Client: How does a binder grip a surface that mixes greasy side chains with charges and exposed backbone? My target is D,D-heptose 1,7-bisphosphate phosphatase from Bacillota.

Its sequence: MKVAFLDRDGTINLDYPDEKWKLIREPKMLEGSIEGMKFLLSKGYQIIILTNQYIIGDGIISIEQYYEFTNKLLECLKSNEIEILDIFFCPHSKSKNCDCCKPKTGMMKKVLEKYPEINLEKSFFCGDSESDMQFAKNCNLKFYGINIGENSISNLSDLKIIL

My starting nanobody: QVQLVESGGGLVQPGGRLRLSCAASGFWLVEMVMQWYRQSPGTERELVAAIESWWGFTDYGDSVKGRFTISRDNAKTTVYLEMNSLKPEDTATYYCSARTFLGKYWGRGTQVTVSS

Predicted starting complex, target first:
Amino acid sequence: MKVAFLDRDGTINLDYPDEKWKLIREPKMLEGSIEGMKFLLSKGYQIIILTNQYIIGDGIISIEQYYEFTNKLLECLKSNEIEILDIFFCPHSKSKNCDCCKPKTGMMKKVLEKYPEINLEKSFFCGDSESDMQFAKNCNLKFYGINIGENSISNLSDLKIIL
Amino acid sequence: QVQLVESGGGLVQPGGRLRLSCAASGFWLVEMVMQWYRQSPGTERELVAAIESWWGFTDYGDSVKGRFTISRDNAKTTVYLEMNSLKPEDTATYYCSARTFLGKYWGRGTQVTVSS
């Protein structure tokens, strides 16, 4: 099984400064995200979202607010005939020094425990931050960065040109 | 479908203790967030406690911090709420909830009454 691992905020949907997340209840999709995710599915990729959600542990949003936003995201994707395989998130505050927050690899360990059939050599990670780029390196994954790194793209639809 | 059955409610004196259980049946997802809510007559349901399965992250309502403890036993597909130092204002119907990315599942509730 080959997987497109995607960051959420700044890759699929619009990101915000931490304190603004208190007011956000539904995603605003980035240009090219729907088109790019459809393309990935058409090429036989499964999609898994890996996201740092330290604002939960920092008390900026609740777990419930996170799930409400995520439900809206999944509704939007389903309405565009996009079904993702799974979502993994780290809820710990920045000060917790947990093992699951990217660039640490704890979320990938859980992914591989649940989906041992994943072929990482045929898989890649796409994100928009330094922590995403380092996470991909720590996992020995090919990385495509949204305006970051050597394999940079402008948005997910640019994967149609590369893959 | 997930089905949730609460038990362990009852009448208890102020300062007392109770342990609520929520048994899940049907499909059990280890990445689900298990929650306890409560509702007094004429009020909205309020979050009491939540536990996330992958990392053990817990969250509590301000009024119960330090008195209540949420835990889970994946082998028994059961979630618990240990309630200590109970007060009359803790009197409510307590609901177990399973939170998924597709929505919420609710139990039927169990009554807790704190009265002398």

Consultant: It has to cover the hydrophobic patches without leaving buried polar groups unpaired. All structures here, and all verdicts on binding, are computed rather than measured. Numbering runs sequentially along each chain, without an antibody scheme. Each design is compared with the best so far, the template.

Client: Tell me what the nanobody swap Q35N does to affinity.

Consultant: It lowers predicted affinity. Q35, in CDR1, hydrogen-bonds to target E64. Asparagine is one carbon shorter and may not reach, though this design has no reliable pose to confirm that.

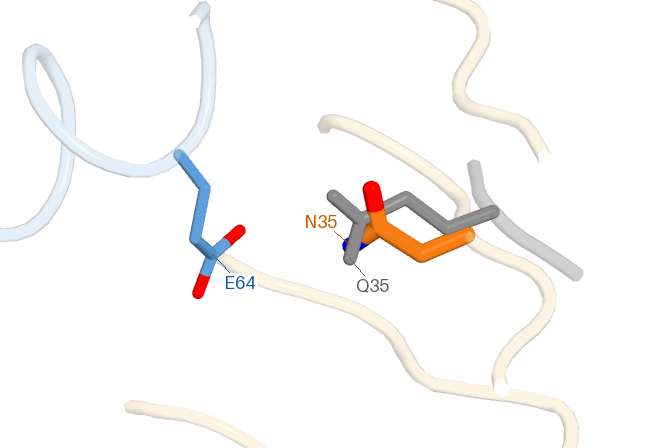
Q35N beside target E64, with the old side chain gray, the new orange and the target blue. Each close-up shows one of several predicted models, with close polar atoms joined by dashes; the description keeps to bonds found in a majority of the models.

Client: Does F57L improve on the template?

Consultant: No, predicted binding declines sharply. In CDR2, F57 lies against target I56, G57, I63 and P91. The variant cannot be placed with confidence; leucine is probably too small to cover that patch.

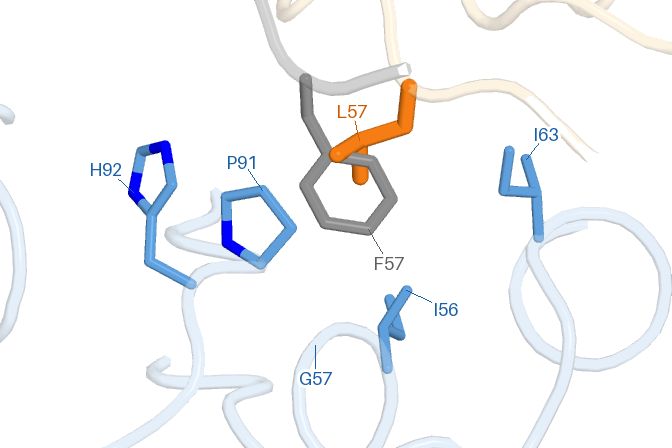
F57L with target I56, G57, I63, P91 and H92.

Client: Does R99I bind more poorly, as my colleague thinks, or not?

Consultant: The prediction agrees with your colleague. R99, in CDR3, forms a salt bridge with target E64 and rests on target Y67. The new pose is uncertain, but isoleucine has no charge to offer that bridge.

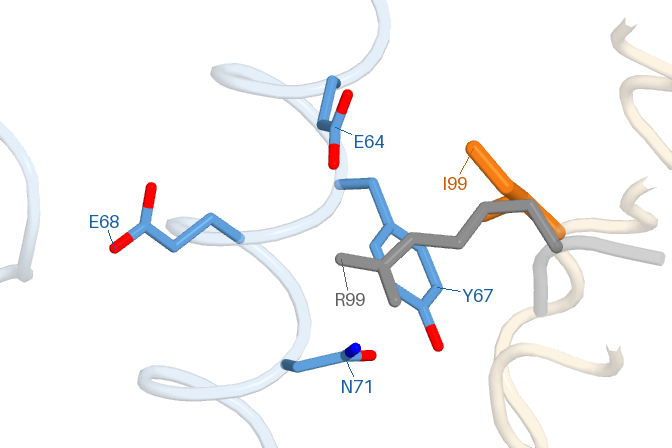
R99I with target E64, Y67, E68 and N71.

Client: Explain what E31Y+L102K does.

Consultant: It impairs modelled binding. E31, in CDR1, pairs with target K114 but sits near the like-charged target D86; L102, in CDR3, only grazes target N71. No dependable pose emerges, and neither swap can be blamed alone.

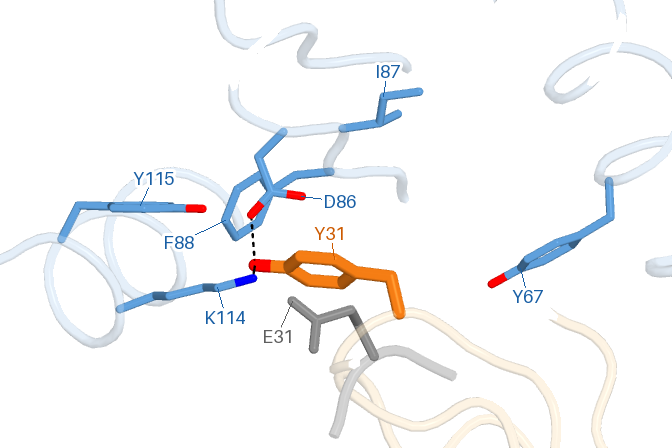
E31Y with target Y67, D86, F88 and K114.

Client: Would R99F outcompete the template?

Consultant: No, it is predicted to lose heavily, and its placement is unresolved. A ring could in principle stack on target Y67, but two hydrophobic replacements now fall short, suggesting that arginine's charge matters.

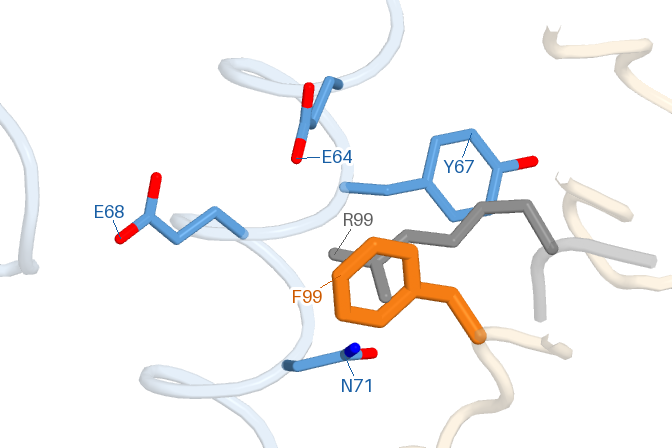
R99F with target E64, Y67, E68 and N71.

Client: What does R99P+F101W do to affinity?

Consultant: It greatly lowers predicted affinity. F101, in CDR3, nestles among target Y66, Y67, T70, L74 and I87. Tryptophan may crowd them, while proline removes R99's charge and constrains the loop. There is no trustworthy pose, and the effects cannot be separated.

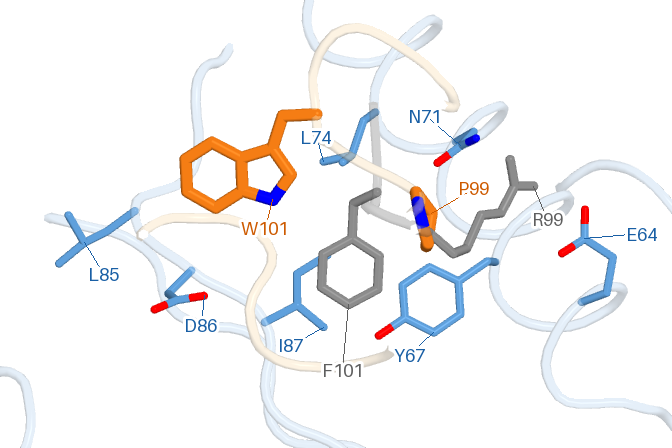
R99P+F101W laid onto the template's pose, near target E64, Y67, L74 and I87.

Client: Is binding improved with F101N?

Consultant: No, computed binding declines. The pose is uncertain, but a small amide presumably cannot replace the ring's contact with the target's tyrosines.

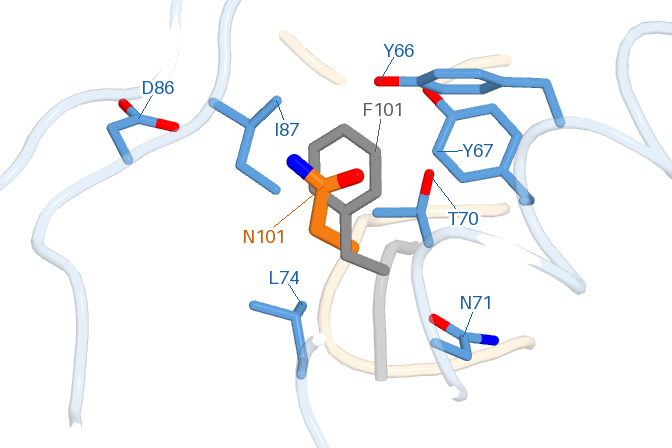
F101N with target Y66, Y67, T70, L74 and I87.

Client: Is my colleague right that L102W binds more poorly?

Consultant: No, it is predicted to bind more strongly, and becomes the template. Where leucine only brushes target N71, tryptophan reaches target L74, probably burying more hydrophobic surface.

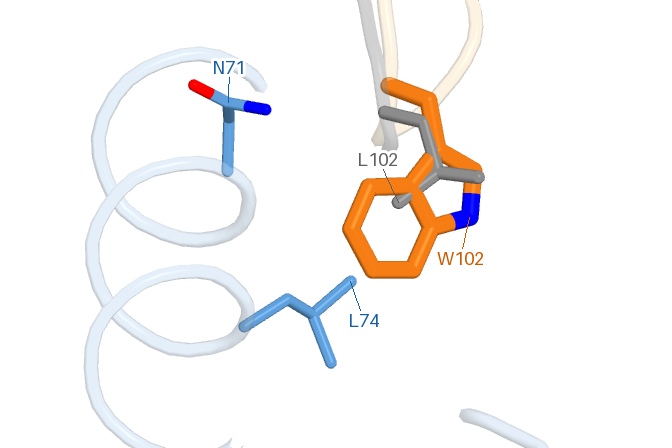
L102W with target N71 and L74.

Client: Explain the effect of E52H.

Consultant: It impairs predicted binding. E52, in CDR2, skims target P91. Histidine settles against target F89, and binder Y37 gains a hydrogen bond to target E64. These added contacts do not explain the decline.

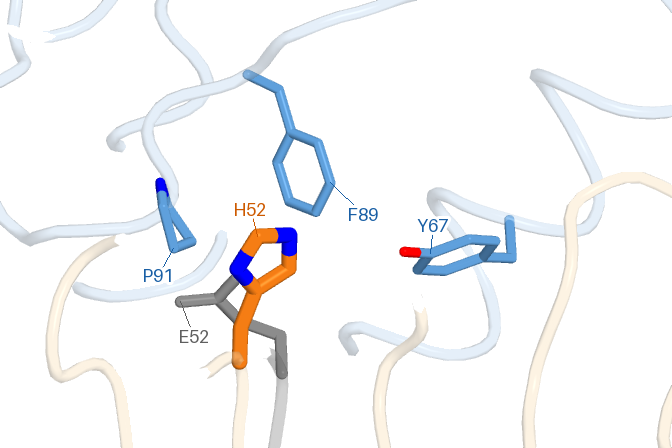
E52H with target Y67, F89 and P91.

Client: Would W55F+F101H outcompete the template?

Consultant: Plausibly not; they are predicted to be evenly matched, so the template stays. In CDR2, W55 hydrogen-bonds to the backbone of target F89 and contacts target P91, H92, C100, G106, M107 and K110. F55 gives up F89 and P91 but bonds through its backbone to H92.

H101 trades target L74 and a backbone bond to N71 for contact with F89 and a hydrogen bond to Y66. Binder E31 and R99 each lose a contact, so gains and losses may cancel.

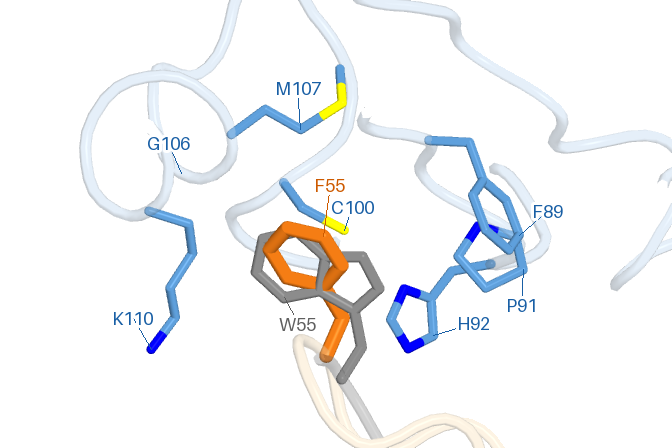
W55F with target F89, P91, H92, M107 and K110.

Client: Tell me what E31Q does to affinity.

Consultant: It raises predicted affinity and joins the template. Glutamate's salt bridge to target K114 and backbone bond to target Y67 disappear. Glutamine instead lies against target F89 and hydrogen-bonds to its backbone, plausibly because an amide can donate a hydrogen bond where a carboxylate cannot. Binder L29 picks up K114, while W55 releases target F89 and P91, and R99 loses some contact with target E64.

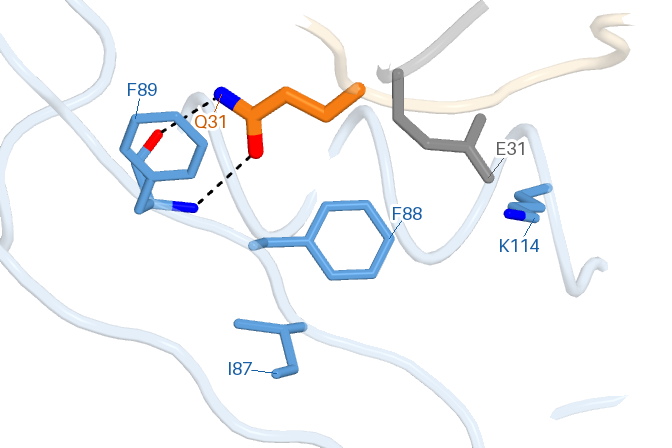
E31Q with target I87, F88, F89 and K114.

Client: Does W55F alone improve on this template?

Consultant: Yes, modelled binding improves, and the swap is kept. F55 still touches target C100, G106, M107 and K110, and exchanges packing against H92 for a backbone hydrogen bond to it. Binder E52 gains contact with target P91, though Q35 loses its bond to target E64. With Q31 satisfying target F89, tryptophan's ring NH may be dispensable.

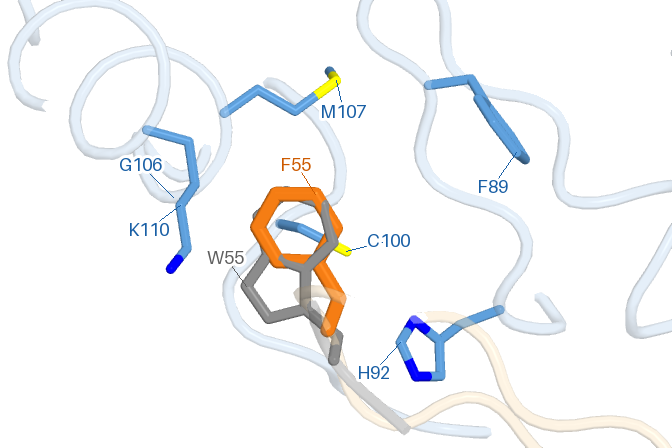
W55F with target H92, C100, G106, M107 and K110.

Client: Does E52H+F101H bind more poorly, as my colleague supposes, or not?

Consultant: It does, by a wide predicted margin. H52 adds target F89 to its P91 contact. F101 now touches only target Y67 and T70, whereas H101 adds I87, F89 and a hydrogen bond to Y66. Binder W102 also regains target L74. These gains leave the loss unexplained, although both histidines meet F89 and might interfere with each other.

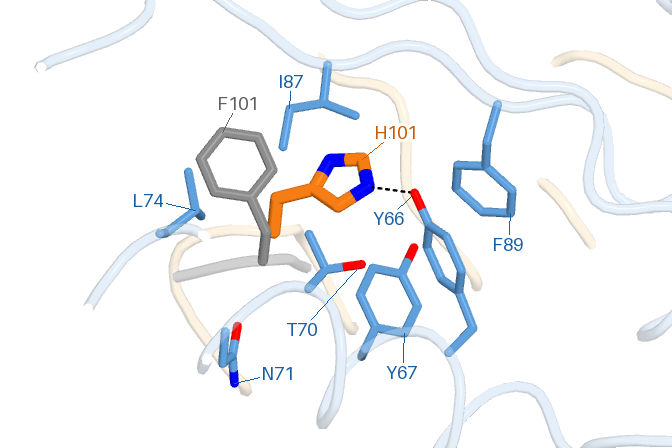
F101H with target Y66, Y67, T70, I87 and F89.

Client: Explain what F55L does.

Consultant: It severely impairs predicted binding, leaving no convincing pose. Tryptophan and phenylalanine both serve here, so the target surface around G106 and M107 seems to need a broad, flat ring.

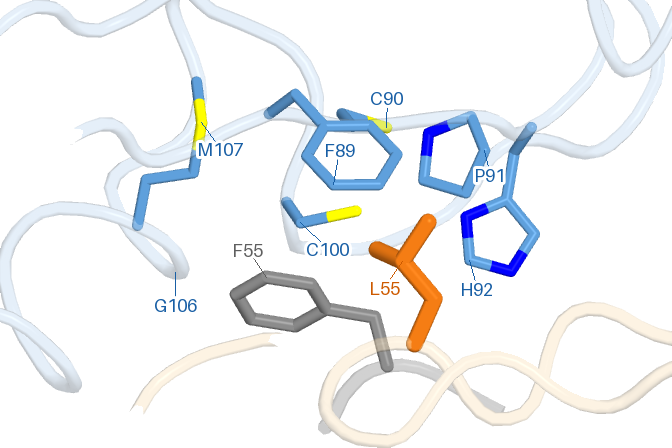
F55L laid onto the template's pose, near target H92, C100, G106 and M107.

Client: Would L29T outcompete the template?

Consultant: Plausibly not; they look level in the predictions, and the template stands. This CDR1 position keeps its backbone hydrogen bond to target K114 but stops packing against it, while R99 gains packing against target E64. A backbone bond may well tolerate either side chain.

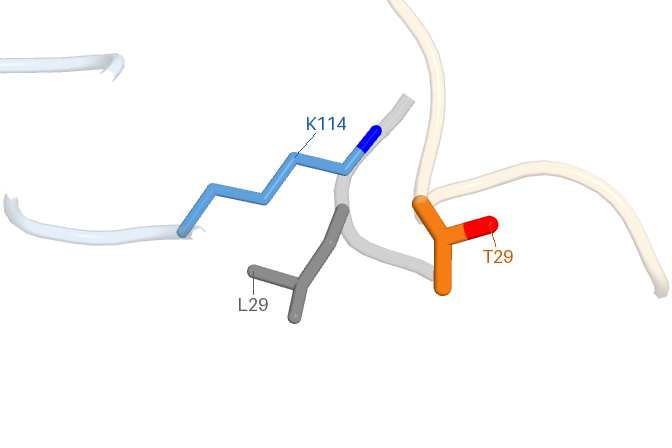
L29T with target K114.

Client: What does L29T+F101H do to affinity?

Consultant: It raises predicted affinity, and both swaps enter the template. T29 keeps the backbone bond to target K114. H101 retains target Y67 and T70, adds I87 and F89, and both touches and hydrogen-bonds to Y66. Since L29T alone is neutral, histidine's polar ring probably supplies the gain, though its earlier pairings suggest that this depends on the surrounding swaps.

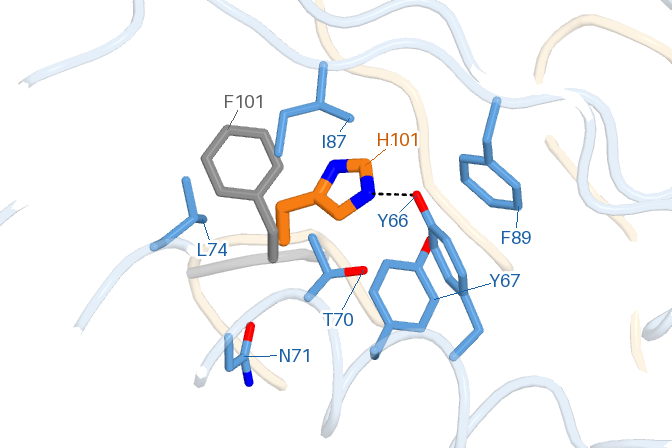
F101H with target Y66, Y67, T70, I87 and F89.

Client: Is binding improved with S53I?

Consultant: No, computed binding falls steeply. Neither residue at this CDR2 position makes lasting target contact. Yet T29 and F55 lose their backbone bonds to the target, and F55 leaves target G106, despite new contacts from Q31, Q35 and F55 to target F88, E64 and H92, respectively. The bulky, branched side chain may reshape the loop.

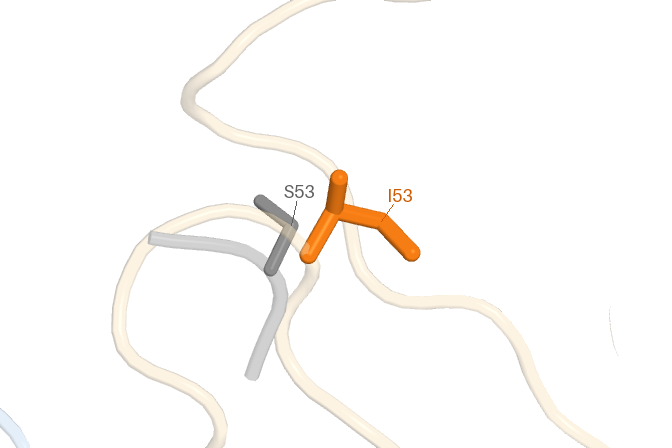
S53I, with no target residue near enough to draw.

Client: Is my colleague right that K104R binds more poorly?

Consultant: No, predicted binding is comparable, and the swap is not kept. Either side chain at this CDR3 position forms a salt bridge with target E64, so the shared charge seems sufficient. Binder W102 gains contact with target D86 without evident benefit.

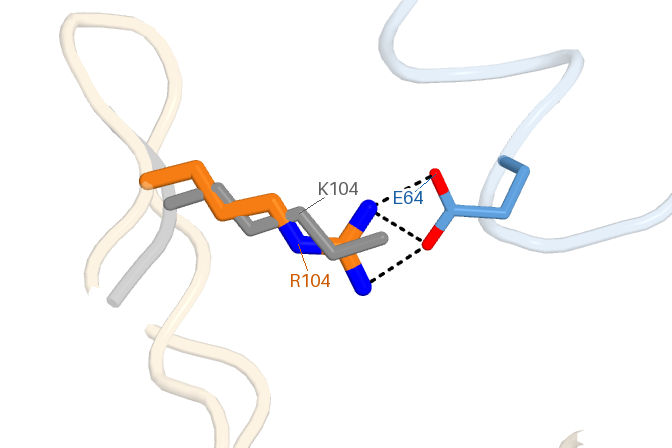
K104R with target E64.

Client: Which design is best overall?

Consultant: L29T+E31Q+W55F+F101H+L102W, which is predicted to bind far better than the start and has a confidently modelled interface.

Its sequence: QVQLVESGGGLVQPGGRLRLSCAASGFWTVQMVMQWYRQSPGTERELVAAIESWFGFTDYGDSVKGRFTISRDNAKTTVYLEMNSLKPEDTATYYCSARTHWGKYWGRGTQVTVSS

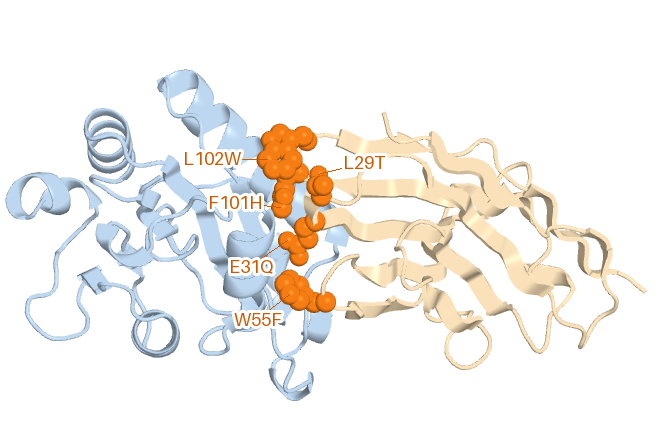
The final complex, with the target pale blue, the binder pale orange and the changed side chains as orange spheres.

Client: What does this target want from a binder?

Consultant: The predictions favor an aromatic CDR2: F55 against target C100, G106, M107 and K110, and F57 over target I56, I63 and P91. Binder W54 covers target F88 and K110, and V33 covers target I63 and Y67, although neither is tested by a swap.

They also favor positive charge facing target E64, with arginine at binder position 99 and lysine or arginine at 104. A neutral amide at 31 suits the backbone of target F89, and histidine at 101, alongside T29, suits target Y66. Tryptophan at 102 helps when introduced, though it has no steady contact in the final model.

They argue against shrinking the rings at 55 and 57 to leucine, asparagine at 35 or 101, hydrophobic residues at 99 and histidine at 52. They also disfavor isoleucine at 53, where a small residue appears to support the interface without touching the target.